# Fitting a helical minibinder to a DUF1569 protein

The starting design is a 75-residue minibinder that lays its first and third helices against a DUF1569 domain-containing protein from Bacteroidota. Nothing here rests on binding measurements: every structure and outcome is a prediction.

Target sequence: MESLFDPKGTQDIIERINKLQPTALSQWGKMTVGQMLEHCQGPLKVAFGEIQIKRGLMGLLFGKMAKKTLVSRRPFDHNLPTTKEFIVKHEPEFEKAKAELINSIARFSKGPSTIKNLKHPFFGHMTEKEWDTAQWKHLDHHLRQFGV

Starting binder sequence: MTREEIKKIFVDLVLEFGLKIEPKAEKEIEEYVDKAVKDLKEERKKNPNLSLEEVLAILGKQVTKLLYIIQQRQQ

A model of the two together, with the target as the first chain:
């Protein structure tokens, strides 16, 4: 189920995270598995209101179209650029990054009340379901990146 | 939309992503701007009344590829 508000969807994501090894290698891109685990926390923190991202020219020109792709059933392209706010330059400790991600997913899965503001800084207004789909798809994308 | 306007958008986005416009990136910007101009010309033959949203979709396709290749090299 492509939803973090559904226990089956949350269970799928967490089970796949638990299959990761510290030595796992990406199938595309340059991130280490530890960097990926920390990178994936960014969009959840945006939902919680814990970090801010700028709309920028990218959001102004392409945000509406990018939202359509984000919330569709189609998987993300492998070759997407990363905004500055989500780039992880250091090497995170694997077990710590993994536990933090699982905790953030568990928090978000409690339901729509965990979303501080439905208006996404980059994509504009999103429904609770659109927020849910977007978070699930982002996690699914990076888990596939690491073969899980 | 002119080629010059498209190039300005692509340059501004490269800078927004914190990427450097060194000679190789400059050549890549020119290349991807040319691809976007070509794509727009081809789509206008099919639909002379392209909406702004359709134009931006065409530009977005090329600029995201451009941003990715520069970002991957400069990281």
């Amino acid at each position: 189920m492509e939803s973090l508000f559904d226990p089956k969807g949350t269970q799928d994501i967490i089970e796949r995270i638990n299959k990761l090894q510290p030595t796992a290698l990406s199938q595309w891109g340059k991130m280490t598995v530890g960097q990926m685990l920390e990178h994936c926390q960014g969009p959840l923190k945006v939902a919680f209101g814990e970090i801010q991202i700028k709309r920028g020219l990218m959001g102004l020109l392409f945000g509406k179209m990018a939202k359509k792709t984000l919330v569709s059933r189609r998987p993300f392209d492998h070759n997407l650029p990363t905004t500055k706010e989500f780039i992880v330059k250091h090497e995170p400790e694997f077990e710590k990054a993994k536990a933090e991600l699982i905790n953030s997913i568990a928090r978000f899965s409690k339901g729509p009340s965990t979303i501080k503001n439905l208006k996404h800084p980059f994509f504009g207004h999103m429904t609770e379901k659109e927020w849910d789909t977007a978070q699930w798809k982002h996690l699914d994308h990076h888990l596939r990146q690491f073969g899980v | 939309m002119t080629r010059e306007e498209i190039k300005k958008i692509f340059v501004d986005l490269v800078l927004e992503f914190g990427l450097k416009i060194e000679p190789k990136a400059e050549k890549e910007i020119e290349e991807y701007v040319d691809k976007a101009v070509k794509d727009l010309k081809e789509e206008r033959k099919k639909n002379p009344n392209l909406s702004l949203e359709e134009v931006l979709a065409i530009l977005g396709k090329q600029v995201t590829k451009l941003l990715y290749i520069i970002q991957q090299r400069q990281q």

On binder helix 1, Leu13 rests against the target's Leu57 and Met58, while Glu16 hydrogen-bonds to their backbone. The neighbouring Phe17 bridges target Met58 and a loop carrying Pro81, Thr82 and Thr83.

Binder helix 3 spans a longer stretch. Its Glu53 forms a salt bridge with target Lys68, and its Leu56, Ala57 and Val63 cover a greasy target patch of Leu61, Phe62 and Met65. Further along, Leu67, Tyr68 and Gln71 meet the target loop from Asn79 to Thr82, and the backbone of Gln72 hydrogen-bonds to target Lys30.

Every edit below is to the binder, and each design is built from and compared with the best one so far, called the parent.

## The hydrophobic centre

What happens when L13M, F17H and L67F are made together?

Result: The design scores far below the parent. The original residues cover target Leu57, Met58 and the Pro81 loop, whereas the variant cannot be placed reliably. A more polar histidine or a bulkier phenylalanine might fit this surface poorly, but the edits' effects cannot be separated here.

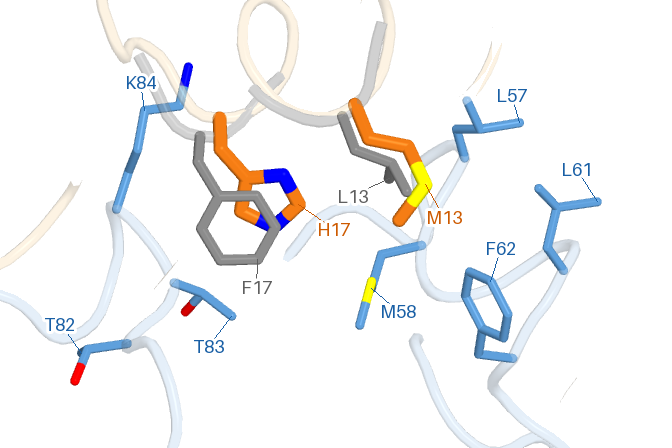
L13M and F17H laid onto the parent's pose, with old side chains in gray, new ones in orange and target residues, including Leu57, Met58 and Thr82, in blue. Dashes in these pictures mark polar contacts in a single prediction; some don't hold up in repeat predictions, and the text doesn't count them.

How does the combination of L13I, R44Y and V63L fare?

Result: It underperforms badly in silico. In the parent, Leu13 and Val63 touch the target's hydrophobic patch, while Arg44 on helix 2 has no lasting contact. No dependable complex emerges for the variant, so it is unclear which edit is responsible.

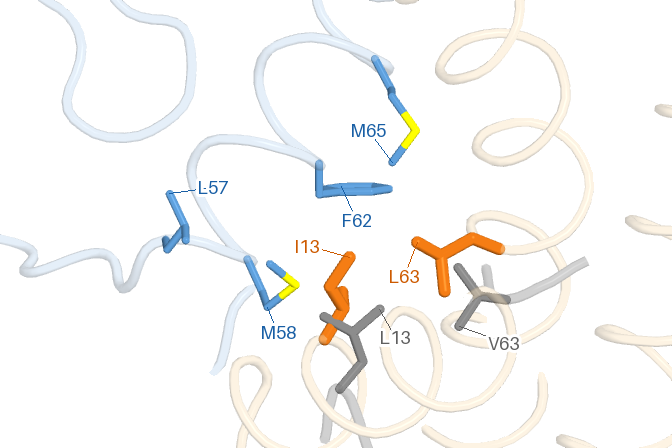
L13I and V63L beside target Leu57, Met58, Phe62 and Met65.

What about V63A, L67I and Q71Y, all on helix 3?

Result: The set is predicted to impair binding severely, and its position on the target is uncertain. Alanine offers target Phe62 less surface, isoleucine changes the shape facing Pro81, and tyrosine replaces the amide that bonds to the Thr82 backbone. Any of these could contribute.

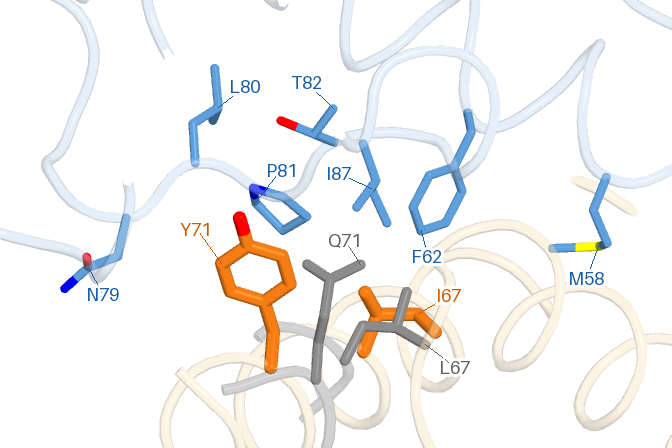
Q71Y and L67I with target residues including Asn79, Pro81 and Thr82.

## Polar contacts at the edges

Near the end of helix 3, what does Q72I do?

Result: The modelled interaction gets much weaker, and no clear binding arrangement remains. Gln72 bonds to target Lys30 through its own backbone, which isoleucine also has, so that contact alone does not explain the loss.

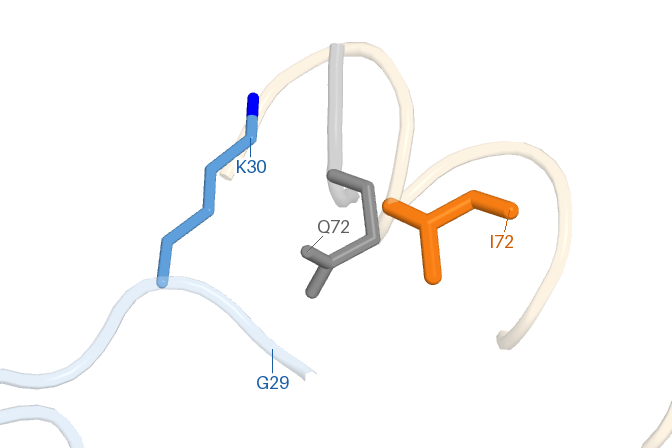
Q72I next to target Gly29 and Lys30.

And Q72D at the same position?

Result: This design scores about level with the parent and is not carried forward. Asp72 keeps the backbone hydrogen bond to target Lys30 but forms no salt bridge with it. Glutamine itself therefore seems dispensable, although the choice of replacement matters.

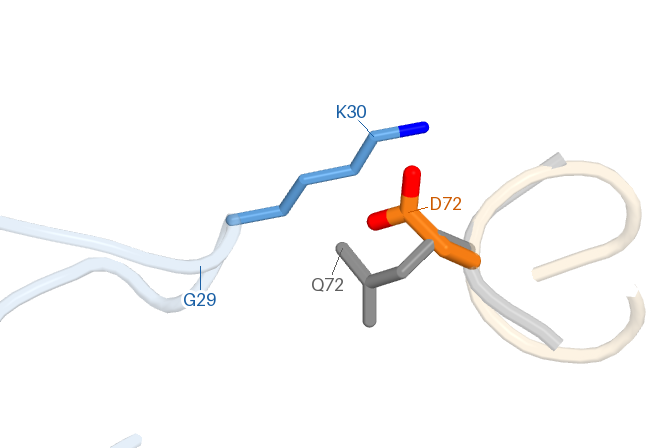
Q72D next to target Gly29 and Lys30.

How does Y68L, swapping an aromatic side chain for an aliphatic one, compare?

Result: It scores far below the parent, with no trustworthy placement. Tyr68 lies against target Asn79 and Leu80 and hydrogen-bonds to Asn79. Leucine is shorter and has no hydroxyl, so it probably cannot serve this partly polar stretch of loop in the same way.

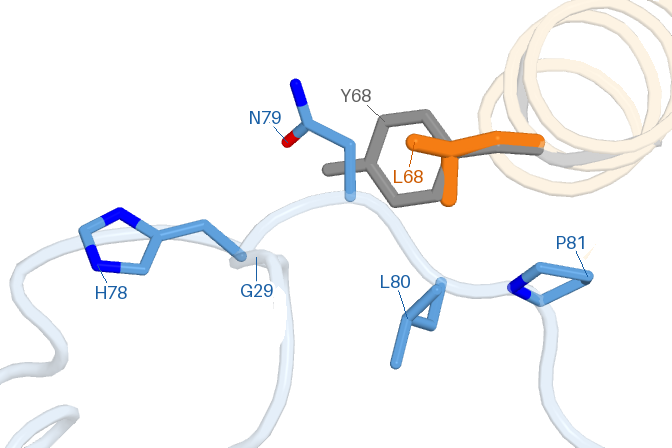
Y68L laid onto the parent's pose, near target Asn79, Leu80 and Pro81.

Over on helix 1, what follows from reversing a charge with E16K?

Result: The edit is predicted to impair binding greatly. Glu16 sits against target Gly56 and Leu57 and bonds to the backbone of Leu57 and Met58, where a target helix begins. Exposed backbone NH groups at a helix start suit a negatively charged acceptor. Lysine is a positively charged donor, which may be why this variant finds no convincing fit.

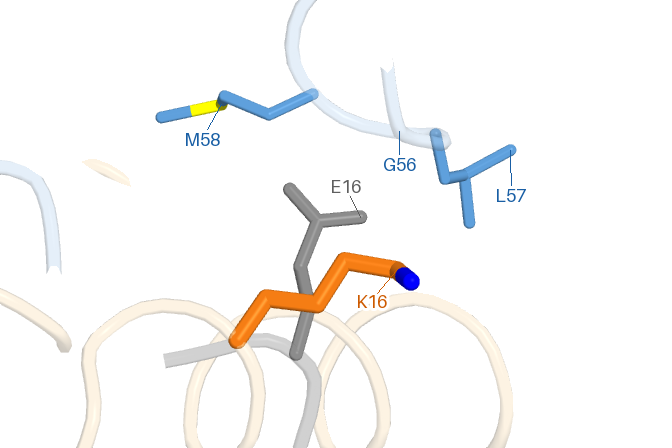
E16K beside target Gly56, Leu57 and Met58.

What if the edit is E16Q, which keeps the shape and removes the charge?

Result: This design also underperforms by a wide margin in silico, and its bound position is unresolved. Glutamine can still accept a hydrogen bond, so the two results together suggest that this target helix favors the charged carboxylate in particular.

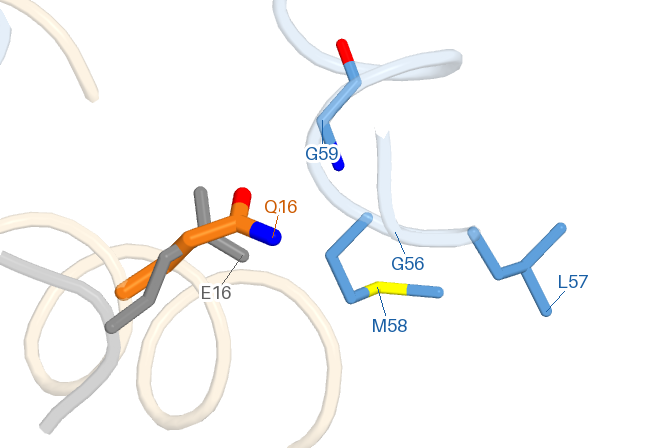
E16Q with target Gly56, Leu57, Met58 and Gly59.

## In and around the binding face

What is the effect of trimming a helix 3 side chain with L59A?

Result: The modelled interaction becomes far weaker, leaving no reliable complex. Leu59 only grazes target Phe62, which seems too little to explain the drop. It may also brace the binder's own helices in a way alanine cannot.

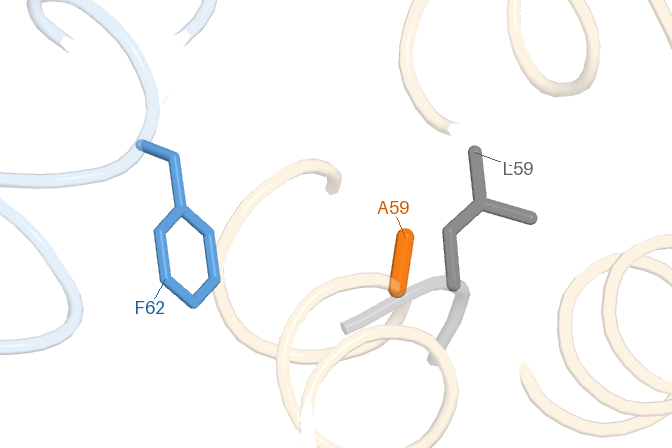
L59A near target Phe62.

How does L13M behave on its own?

Result: It scores far below the parent. Leu13 nestles against target Leu57 and Met58, but the methionine variant has no well-defined place on the target. Both side chains are hydrophobic, so shape or flexibility is the likelier issue. This edit alone could account for the first design's loss, though that does not clear its companions.

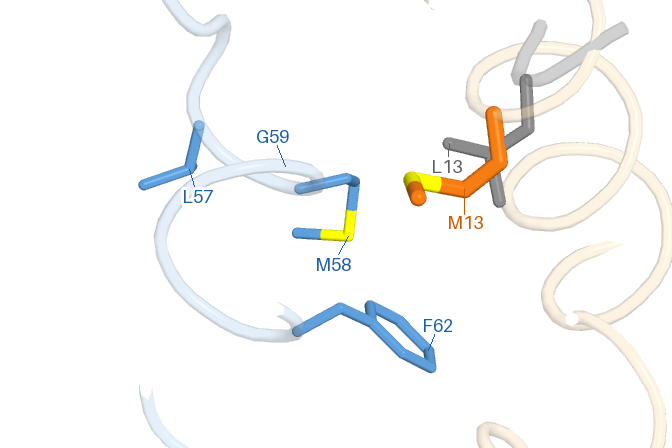
L13M among target Leu57, Met58, Gly59 and Phe62.

What does I69N, placing a polar residue on helix 3, change?

Result: The design outperforms the parent in silico and becomes the new parent. Neither Ile69 nor Asn69 keeps up any contact with the target, so the interface does not explain the gain. A polar side chain may simply suit this part of the binder better.

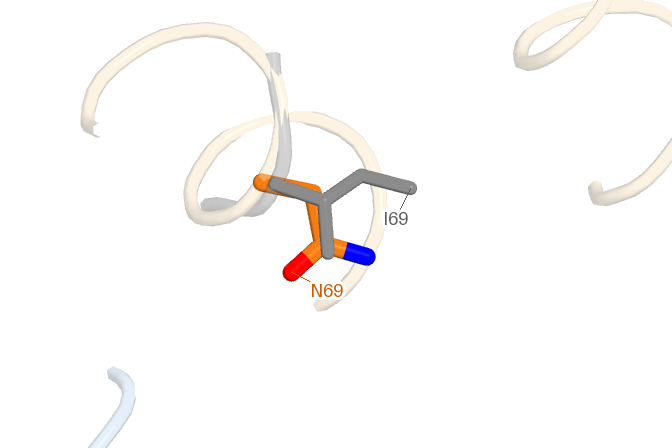
I69N, with no target residue close enough to be drawn.

With Asn69 in place, how does Q72I fare?

Result: Once again it is predicted to impair binding sharply. The parent retains its backbone bond to target Lys30, while the variant cannot be positioned with confidence. Isoleucine branches close to the backbone and might disturb this helix end, but that is an inference.

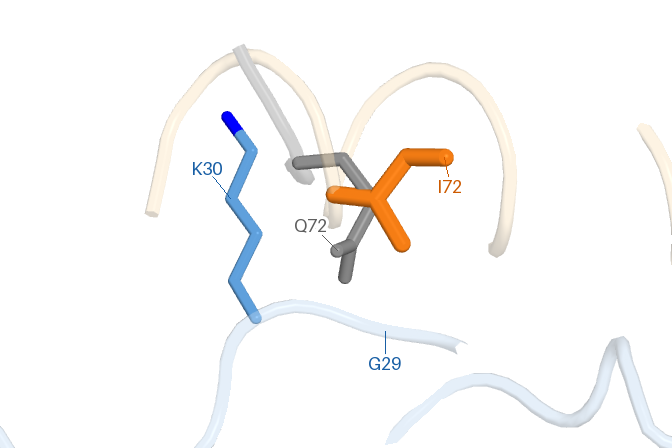
Q72I shown with target Gly29 and Lys30.

What comes of shortening binder position 13 with L13V?

Result: The modelled interaction gets much weaker. Val13 still touches target Leu57 and Met58, and binder Ile9 even gains a contact with target Phe62. The contacts do not account for the loss, although valine may fill the space less snugly than leucine.

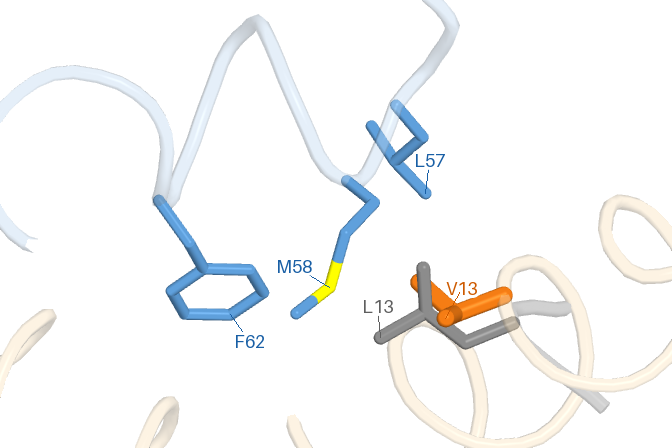
L13V against target Leu57, Met58 and Phe62.

## Facing the target's Met58 and Phe62

What happens when G60Y puts a large ring in the middle of helix 3?

Result: This design scores far above the parent, and G60Y is carried forward with I69N. Gly60 hardly reaches target Phe62, whereas Tyr60 lies against Met58, Phe62, Met65 and Ala66. Aromatic rings pair well with methionine and phenylalanine, and this one probably fills a gap. Replacing glycine may also steady the helix. The gain comes even though binder Tyr68 loses its hydrogen bond to target Asn79.

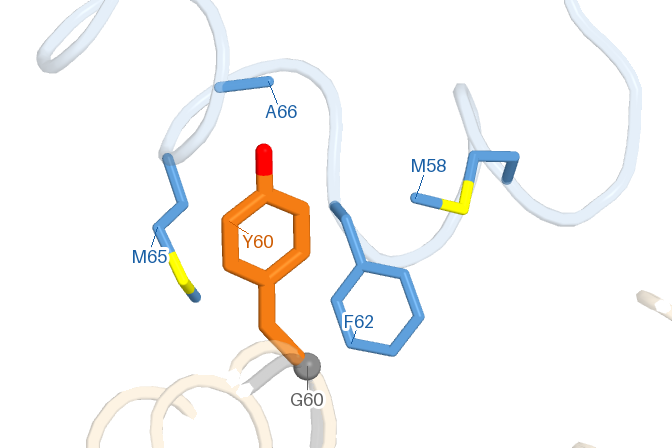
G60Y with target Met58, Phe62, Met65 and Ala66.

How do L13I, T64L and Q72Y perform together?

Result: They are predicted to improve binding, and all three join the parent. Ile13 keeps target Leu57 and Met58 and adds Phe62. Leu64 retains threonine's contact with target Pro81 and also reaches Met58. Tyr72 lies along target Gly29 and Lys30, keeping its own backbone bond but giving up one that Gln72 makes in this parent to the Lys30 backbone.

Elsewhere, binder Val63 gains target Met58, Tyr68 recovers its bond to target Asn79, and Ala57 loses touch with target Met65. Fuller hydrophobic coverage is a plausible explanation, but no single edit can take the credit.

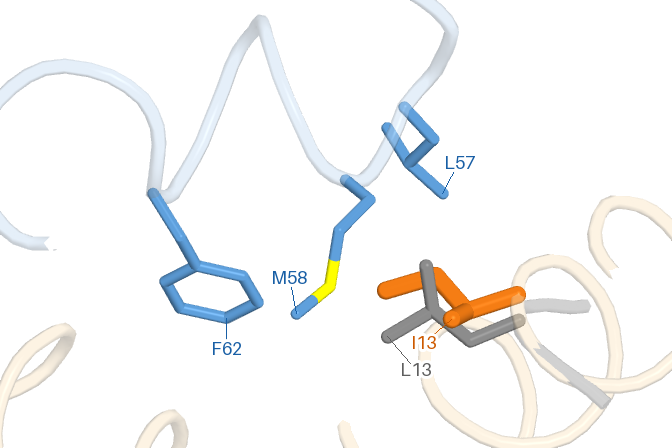
L13I beside target Leu57, Met58 and Phe62.

## The rim of the interface

What does the charge reversal E53R do early in helix 3?

Result: The design underperforms heavily in silico. In this parent, Glu53 only brushes target Met65 and no longer shows its original salt bridge. Arg53 makes no persistent contact, and binder Glu16 loses its packing against target Leu57. Repulsion from target Lys68 is possible, but the contacts do not establish it.

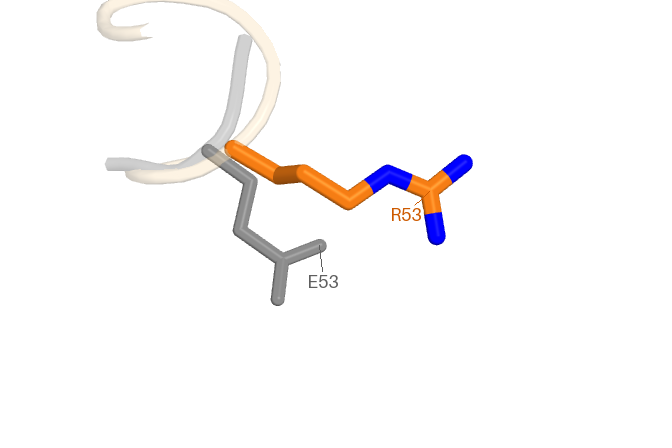
E53R with the parent laid onto the new pose and no target residue near enough to be drawn.

At the other end of that helix, what about R73L?

Result: Predicted binding is essentially unchanged, and the parent stays. Arg73 skims target Lys30, while Leu73 makes no regular contact, as might be expected of a peripheral position. Binder Phe17 also loses touch with target Pro81, with no evident net cost.

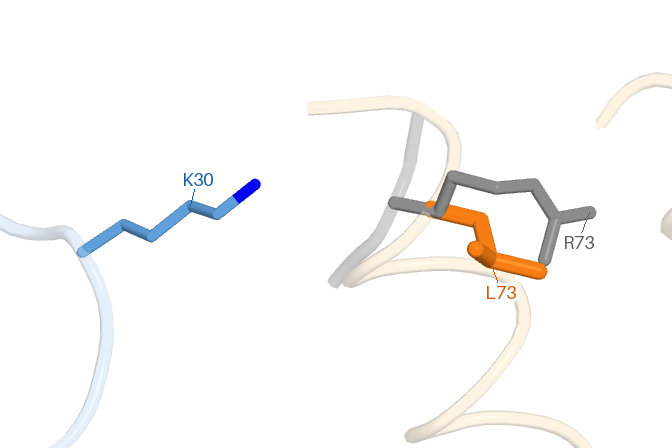
R73L near target Lys30.

How does a design combining E16W, E53I and Q71H compare?

Result: It scores far below the parent and yields no credible bound arrangement. The edits replace the side chains that bond to the target backbone at Leu57, Met58 and Thr82, and remove the charge at binder position 53. Losing Glu16 is a reasonable suspect given the earlier single edits, but its share is not isolated.

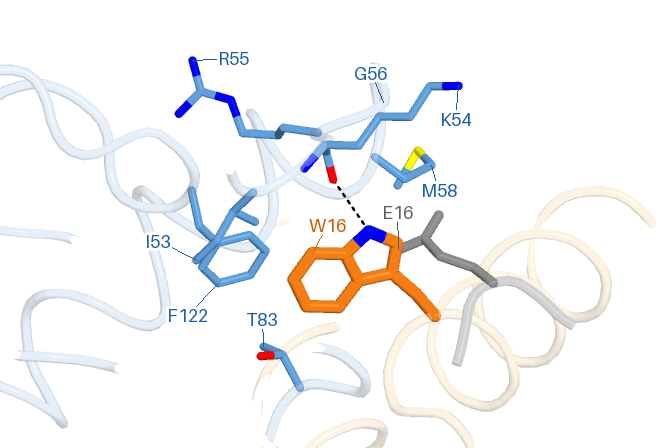
E16W with target residues including Arg55, Gly56, Met58 and Thr83.

## The whole interface

The best design carries L13I, G60Y, T64L, I69N and Q72Y. It scores far above the starting design, and its interface is predicted with confidence.

Final binder sequence: MTREEIKKIFVDIVLEFGLKIEPKAEKEIEEYVDKAVKDLKEERKKNPNLSLEEVLAILYKQVLKLLYNIQYRQQ

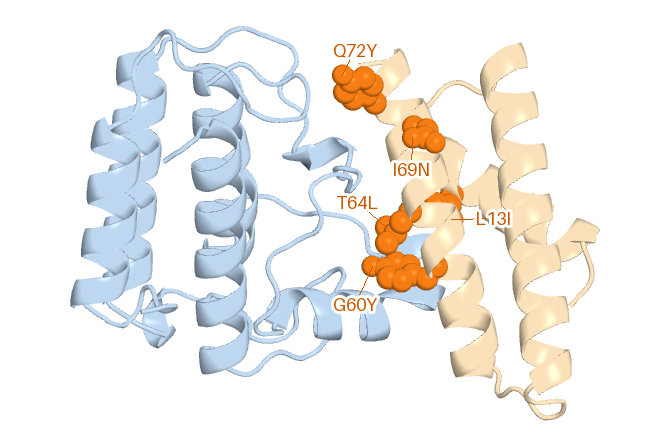
The final complex, with the target in pale blue, the binder in pale orange and side chains that differ from the start as orange spheres.

The predictions favor a binder that closely covers the target's Met58 and Phe62. The clearest gain comes from tyrosine at binder position 60, set in a hydrophobic face of Ile9, Ile13, Phe17, Leu56, Leu59, Val63, Leu64 and Leu67 that extends to target Pro81. Shape appears to matter at position 13, where leucine serves, as does isoleucine in the final combination.

Around that centre, the favored polar contacts are a carboxylate at binder position 16 for the backbone of target Leu57 and Met58, and a tyrosine at 68 for target Asn79. Binder Gln71 bonds to the target's Thr82 backbone, though it is never edited alone. Position 72 meets target Lys30 through its backbone and accommodates glutamine, aspartate or, in combination, tyrosine. Away from the target, asparagine is preferred to isoleucine at 69.

The predictions argue against methionine or valine at binder position 13, lysine or glutamine at 16, arginine at 53, alanine at 59, leucine at 68 and isoleucine at 72. Overall, they favor filling the target's hydrophobic patch with well-fitting side chains while preserving the hydrogen bonds around its edge.